# Designing a minibinder against an MD-2-related lipid-recognition protein

The target was the MD-2-related lipid-recognition domain-containing protein of the gambiae species complex.

Target sequence: MFRFVVLVVVLQSSLPYYRQHAVGVKLSIDSFEQTLGQDILWMDLRVRKYNRTSTVINGTIHIYQEGINDYKFQLDIFYSRLGNQQFNHMPIKLPTAGICDFITNLHTNYAEIAKFVVNFPERGECPIKIREIYIFDTETPNELVPQGVFKIGLWKGLVRCYLHGKEVNY

Starting binder sequence: NESDVFSKGGETLEIYQEAKEYVEKLQNGEGDLDDAEIYLTLLFISLFLVPEPEQRKALEELFQKAEEVIERPEAEEAANQ

This is the structural model for those sequences.
Amino acid sequence: MFRFVVLVVVLQSSLPYYRQHAVGVKLSIDSFEQTLGQDILWMDLRVRKYNRTSTVINGTIHIYQEGINDYKFQLDIFYSRLGNQQFNHMPIKLPTAGICDFITNLHTNYAEIAKFVVNFPERGECPIKIREIYIFDTETPNELVPQGVFKIGLWKGLVRCYLHGKEVNY
Amino acid sequence: NESDVFSKGGETLEIYQEAKEYVEKLQNGEGDLDDAEIYLTLLFISLFLVPEPEQRKALEELFQKAEEVIERPEAEEAANQ
């Protein structure tokens, strides 16, 4: 029996100005949609514009099944050079990650995540326990964004999560 | 050696090889900065996905090397417009 989850996340990277001085590269989530797999993992999240250059995320993540590391993430990245809906698929295959390894990597790359994402899984937790995770009007923190090398523009991520290594198209 | 680092898990990391090639092109005075920034952005995203510590370390080292080669001032380009 095959199970999978499908998410679409659109992000904006920008170089905003304050008093004619750039304040650094900022990453904001433009939109989020989960199209499949709500019976396994439901990301009931809302994206709201906070100002011209930032958004906040608010909502609940429902984990209905224990997240064993056999759940694998596949990520397809698209980039819009013009900042519009004309996305080009990036042809480079990114590494496939297990969910427990992904959570561990989140703790490494974003050490403060448990302060902003309530009930976030602990570092090294595997399997990931059934729970509700809460996010209260949280911005993407500037510490995640490499200032020198993050390409400015609109990025789109298509996330597919599989159990047992097979994709079932709907 | 590099093949041993990336042989765990049975696959070679394509993003590592592509990013390395672009960094080498820029070091030789060749290549397009926009393309390099795209691949380095993809390399950054890959740090969230790689499970093996040694592979992760190799990616981090390449990323730091690329930052030195590119020398992009965080605010200076905008101030010169």

All structures and effects on binding were predicted by computer rather than measured.

## Candidate 1: Thr41Gln and Arg56Tyr

Thr41Gln and Arg56Tyr, placed in the starting design, seemed strongly unfavorable to predicted binding. In binder helix 3, Thr41 had hydrogen-bonded to the backbone of target Val149 and Lys151 while resting against Phe150 and Trp155. In helix 4, Arg56 had touched target Thr108 and hydrogen-bonded to Asn109.

No reliable binding mode remained. Hydrogen bonds demand precise geometry, which the longer glutamine or the rigid tyrosine may have upset. The starting sequence remained the working design.

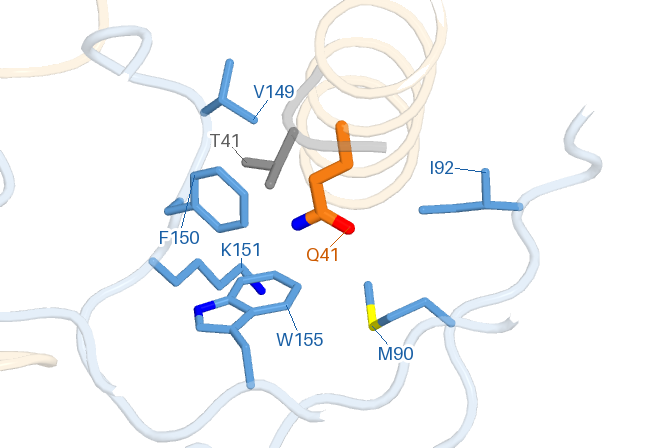
Thr41Gln is shown near target Val149, Phe150, Lys151 and Trp155, with the old side chain gray, the new one orange and target residues blue. These views use one predicted model apiece and draw its polar contacts as dashes; some don't hold up in repeat predictions, and the text doesn't count them.

## Candidate 2: Phe48Thr and Leu49Thr

The binder with Phe48Thr and Leu49Thr was a far weaker predicted hit than the working design and was discarded. At the end of helix 3, Phe48 had contacted target Leu106 and Asn109, while Leu49 lay among target Leu75, Leu94, Pro95, Ala97 and Phe102. The new complex could not be modelled with confidence. Small, polar threonines probably covered this largely hydrophobic patch poorly and may have weakened the helix.

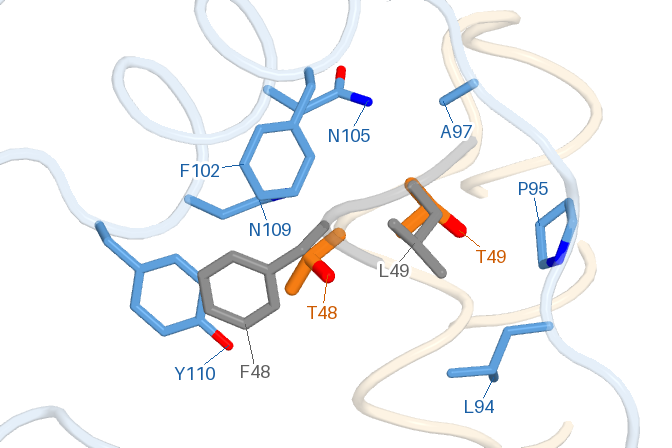
Phe48Thr and Leu49Thr are shown with target Leu94, Pro95, Phe102 and Asn109.

## Candidate 3: Leu40Met

Leu40Met was expected to raise affinity for the target, and it entered the working design. Both side chains met target Val149 from helix 3, and binder Glu11 gained a hydrogen bond to target Thr96. Flexible methionine may have fitted the valine better, although the local contacts did not explain the gain.

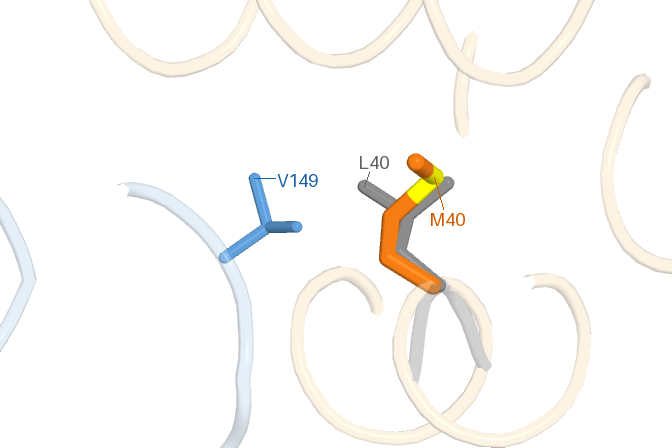
Leu40Met is shown beside target Val149.

## Candidate 4: Glu18His and Phe44Trp

For Glu18His with Phe44Trp, the direction of predicted binding was downward. His18 in helix 2 kept the contact with target Ile92. Trp44 in helix 3 retained target Leu144, Pro146 and Phe150, reached Leu27 and hydrogen-bonded to the Leu144 backbone.

Among shifts elsewhere, binder Glu37 lost its salt bridge to target Lys151, and binder Ile15 left target Pro95. The larger ring may have gained contacts at the expense of overall fit. Neither replacement was kept.

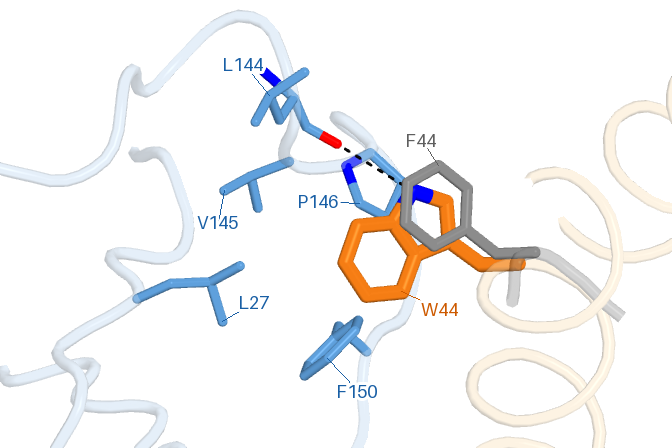
Phe44Trp is shown among target Leu27, Leu144, Pro146 and Phe150.

## Candidate 5: Leu42Met and Phe44Leu

In the working design, Leu42Met and Phe44Leu appeared highly unfavorable to modelled binding and were dropped. From helix 3, Leu42 had contacted target Ile77, Met90 and Ile92, and Phe44 had covered target Leu144, Pro146 and Phe150. The binder's placement became uncertain although both new residues were hydrophobic, suggesting that shape mattered at one or both sites.

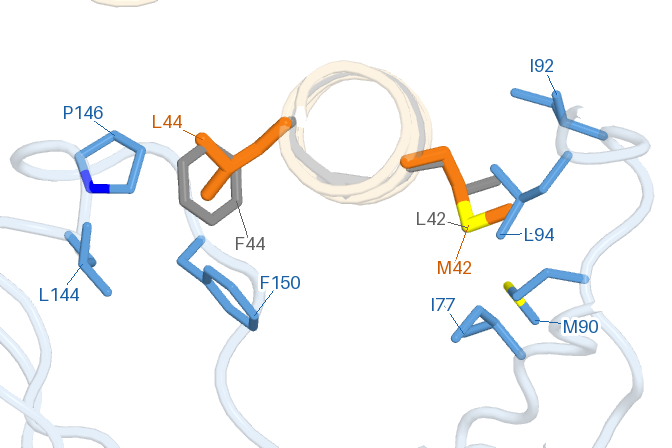
Leu42Met and Phe44Leu are shown with target Ile77, Met90, Leu144 and Phe150.

## Candidate 6: Met40Leu and Phe63Ala

The binder carrying Met40Leu and Phe63Ala was predicted to be a weaker hit than the working design, which stayed unchanged. Leu40 still met target Val149. In helix 4, Phe63 had lain against target Pro146 and Val149, but alanine only grazed the valine. Because Met40Leu undid an earlier gain, any separate cost of removing the ring was unclear.

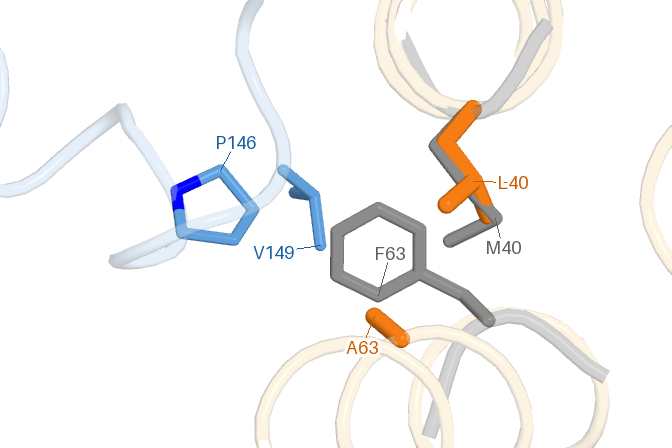
Phe63Ala and Met40Leu are shown near target Pro146 and Val149.

## Candidate 7: Asp34Trp and Phe44Met

Asp34Trp and Phe44Met were expected to lower affinity sharply and were not retained. Asp34 in helix 3 had formed salt bridges with target Arg81 and Lys151, which neutral tryptophan could not reproduce. Methionine also lacked the ring that had met target Phe150. Either loss could explain why no dependable complex emerged.

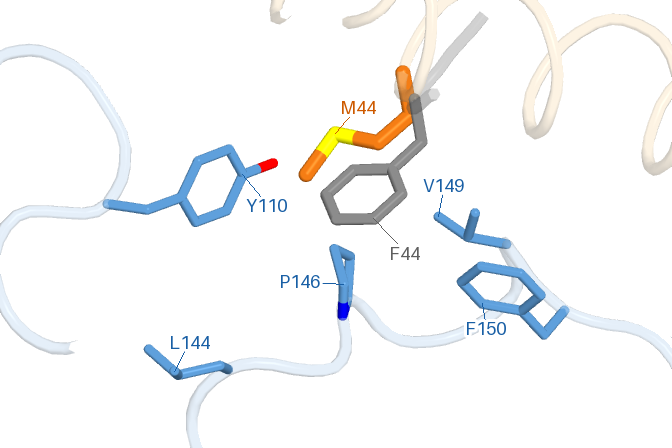
Phe44Met is shown with target Leu144, Pro146 and Phe150.

## Candidate 8: Asp34Ile and Val50Trp

With Asp34Ile and Val50Trp, computed binding moved steeply downward, and the pair was rejected. Isoleucine removed the charge facing target Arg81 and Lys151. Val50, in the loop after helix 3, had touched target Pro95 and hydrogen-bonded through its backbone to Asn105. Tryptophan may have crowded that site, but the model was too uncertain to tell.

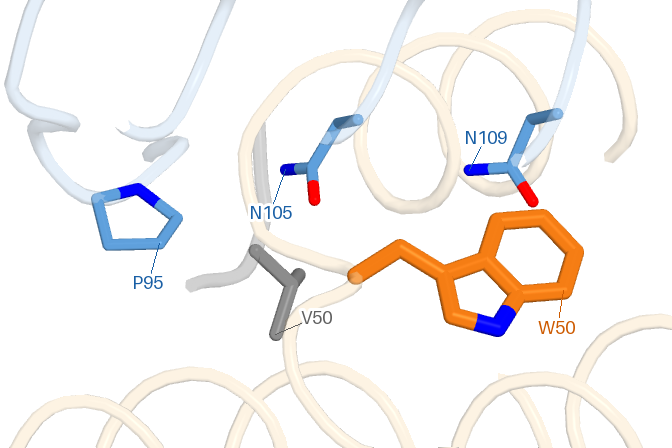
Val50Trp is shown near target Pro95, Asn105 and Asn109.

## Candidate 9: Leu49Met

Leu49Met, placed alone in the working design, seemed unfavorable to predicted binding and was set aside. Methionine kept target Pro95 and Ala97 but exchanged Leu94 for Phe73 and Phe102, while binder Glu18 left target Ile92. Branched leucine perhaps suited this patch better than a longer, more flexible chain.

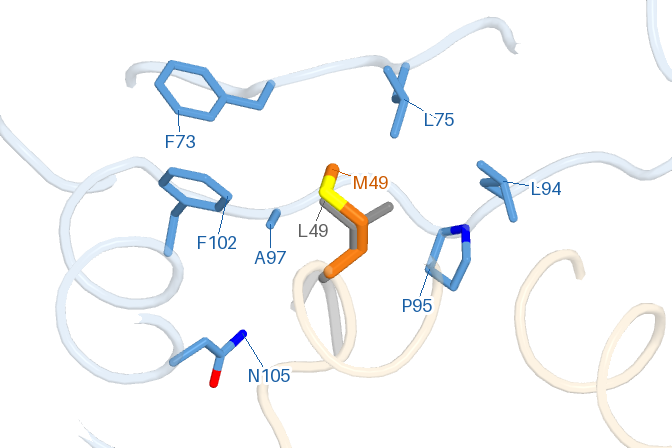
Leu49Met is shown among target Phe73, Leu94, Pro95, Ala97 and Phe102.

## Candidate 10: Val50Ala

The binder with Val50Ala was a weaker predicted hit than the working design, so valine stayed. Alanine lost target Pro95 and only brushed Asn105, without the backbone hydrogen bond. Binder Ile15 and Glu18 also lost target Pro95 and Ile92, respectively. Valine's moderate bulk may have helped to seat both the loop and helix 2.

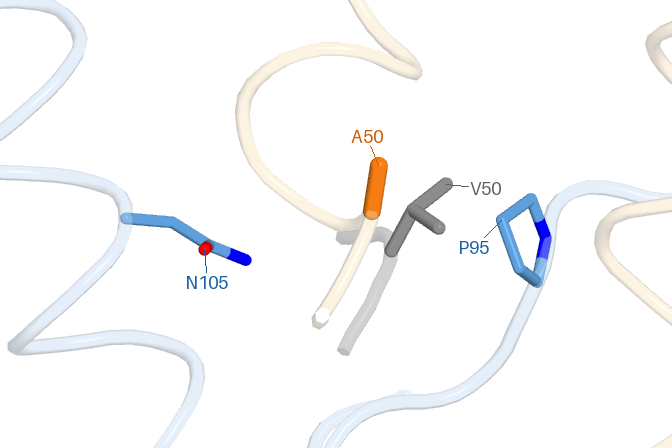
Val50Ala is shown beside target Pro95 and Asn105.

## Candidate 11: Glu18Ala and Phe63Leu

Glu18Ala and Phe63Leu together were expected to raise affinity, and both were carried forward. Ala18 scarcely reached target Ile92, and Leu63 kept target Val149 but gave up Pro146. Binder Leu42 also lost target Ile92. These losses did not explain the gain, which could not be assigned to either replacement.

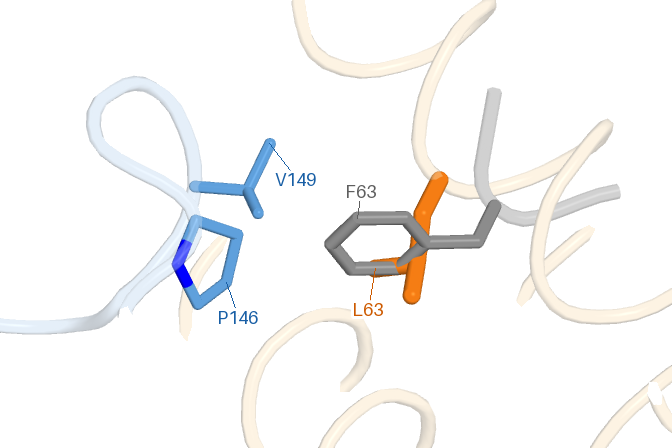
Phe63Leu is shown with target Pro146 and Val149.

## Candidate 12: Glu24Asp and Glu37Gln

For Glu24Asp with Glu37Gln, the direction of predicted binding was upward, and both joined the working design. Position 24 in helix 2 had no lasting target contact before or after. In helix 3, Gln37 gave up the salt bridge to target Lys151 but still lay against that residue and added Val149. A neutral amide may have suited this partly nonpolar site, though its effect was not isolated.

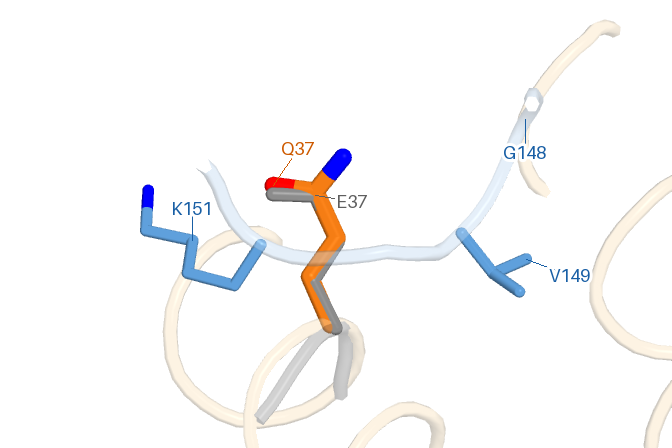
Glu37Gln is shown near target Gly148, Val149 and Lys151.

## Candidate 13: Ile15Leu and Arg72Glu

Ile15Leu and Arg72Glu appeared unfavorable to modelled binding and were not kept. In helix 2, Ile15 had spanned target Ile92, Leu94 and Pro95, whereas leucine reached only Ile92. Binder Thr12, Glu14 and Arg56 also lost contacts. Loop position 72 made no persistent target contact with either side chain here, so altered branching at 15 was a plausible cause, without excluding the charge reversal.

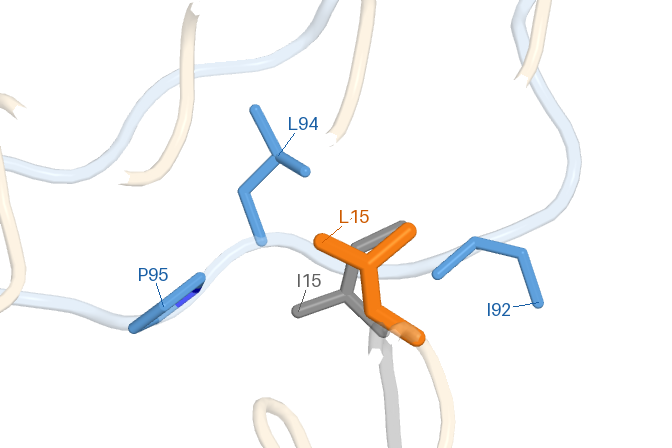
Ile15Leu is shown with target Ile92, Leu94 and Pro95.

## Candidate 14: Glu11Lys and Glu61Asp

The binder with Glu11Lys and Glu61Asp was computed to be a weaker hit than the working design and was discarded. Glu11 in helix 2 had touched target Lys93 and hydrogen-bonded to the Thr96 backbone. Lys11 reached target Pro95 but lost that bond and placed like charge beside Lys93, a possible penalty. Despite gains elsewhere, binder Thr12, Ile15 and Ser46 all left target Pro95. Position 61 in helix 4 had no stable target contact in either form.

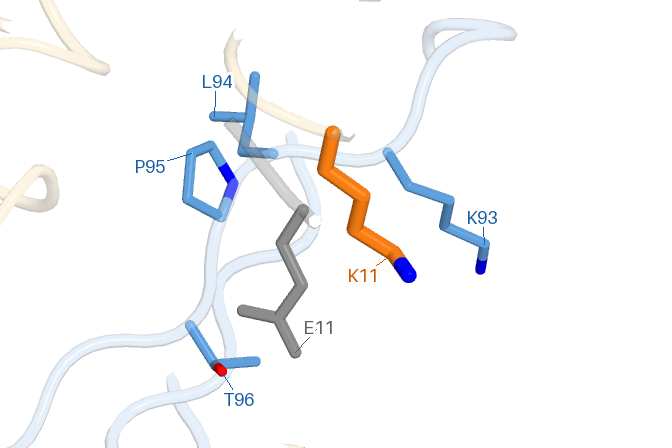
Glu11Lys is shown near target Lys93, Pro95 and Thr96.

## Candidate 15: Gln64Ala

Gln64Ala was expected to leave affinity essentially intact and was not adopted. Neither side chain at this helix 4 position consistently engaged the target. Binder Thr12 lost contact with target Pro95, apparently at little cost.

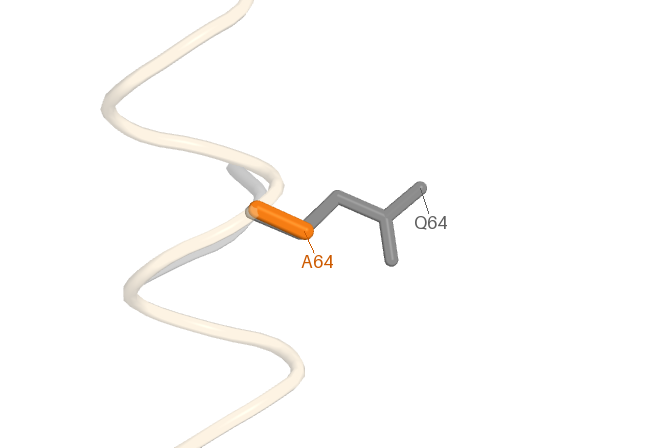
Gln64Ala is shown with no target residue near enough to draw.

## What the predictions favored

Candidate 12 was the best design overall, with far better predicted binding than the start. It carried Glu18Ala, Glu24Asp, Glu37Gln, Leu40Met and Phe63Leu.

Final binder sequence: NESDVFSKGGETLEIYQAAKEYVDKLQNGEGDLDDAQIYMTLLFISLFLVPEPEQRKALEELLQKAEEVIERPEAEEAANQ

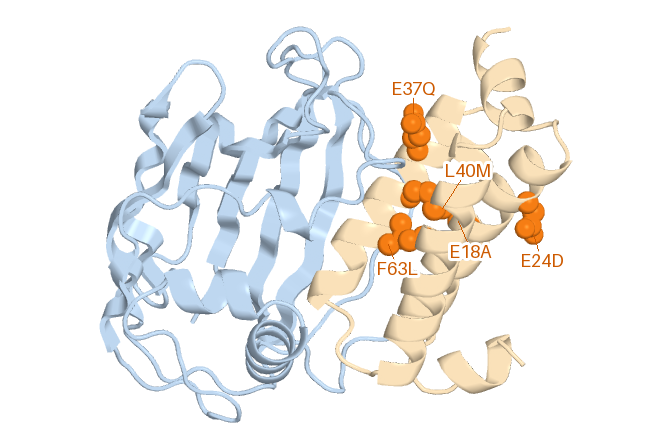
The final complex is shown with the target pale blue, the binder pale orange and side chains differing from the start as orange spheres.

Binder helix 3 carried much of the confidently modelled interface. The predictions favored aromatic Phe44 against target Leu144, Pro146 and Phe150, and Phe48 against target Tyr110 and Ile113. They favored aliphatic Leu42 against target Ile77 and Met90, flexible Met40 beside target Val149, and branched Ile15, Leu49 and Val50 around target Pro95.

Around this hydrophobic core, the favored binder offered acidic Asp34 to target Arg81 and Lys151, with neutral Gln37 alongside. Glu11 and Thr41 hydrogen-bonded to the target backbone, and Arg56 to target Asn105 and Tyr110.

The predictions argued most directly against methionine at binder position 49 and alanine at 50. Paired replacements also cautioned against making 48 and 49 polar, reshaping 15, 42 or 44, enlarging 50, or disturbing the polar groups at 11, 34, 41 and 56.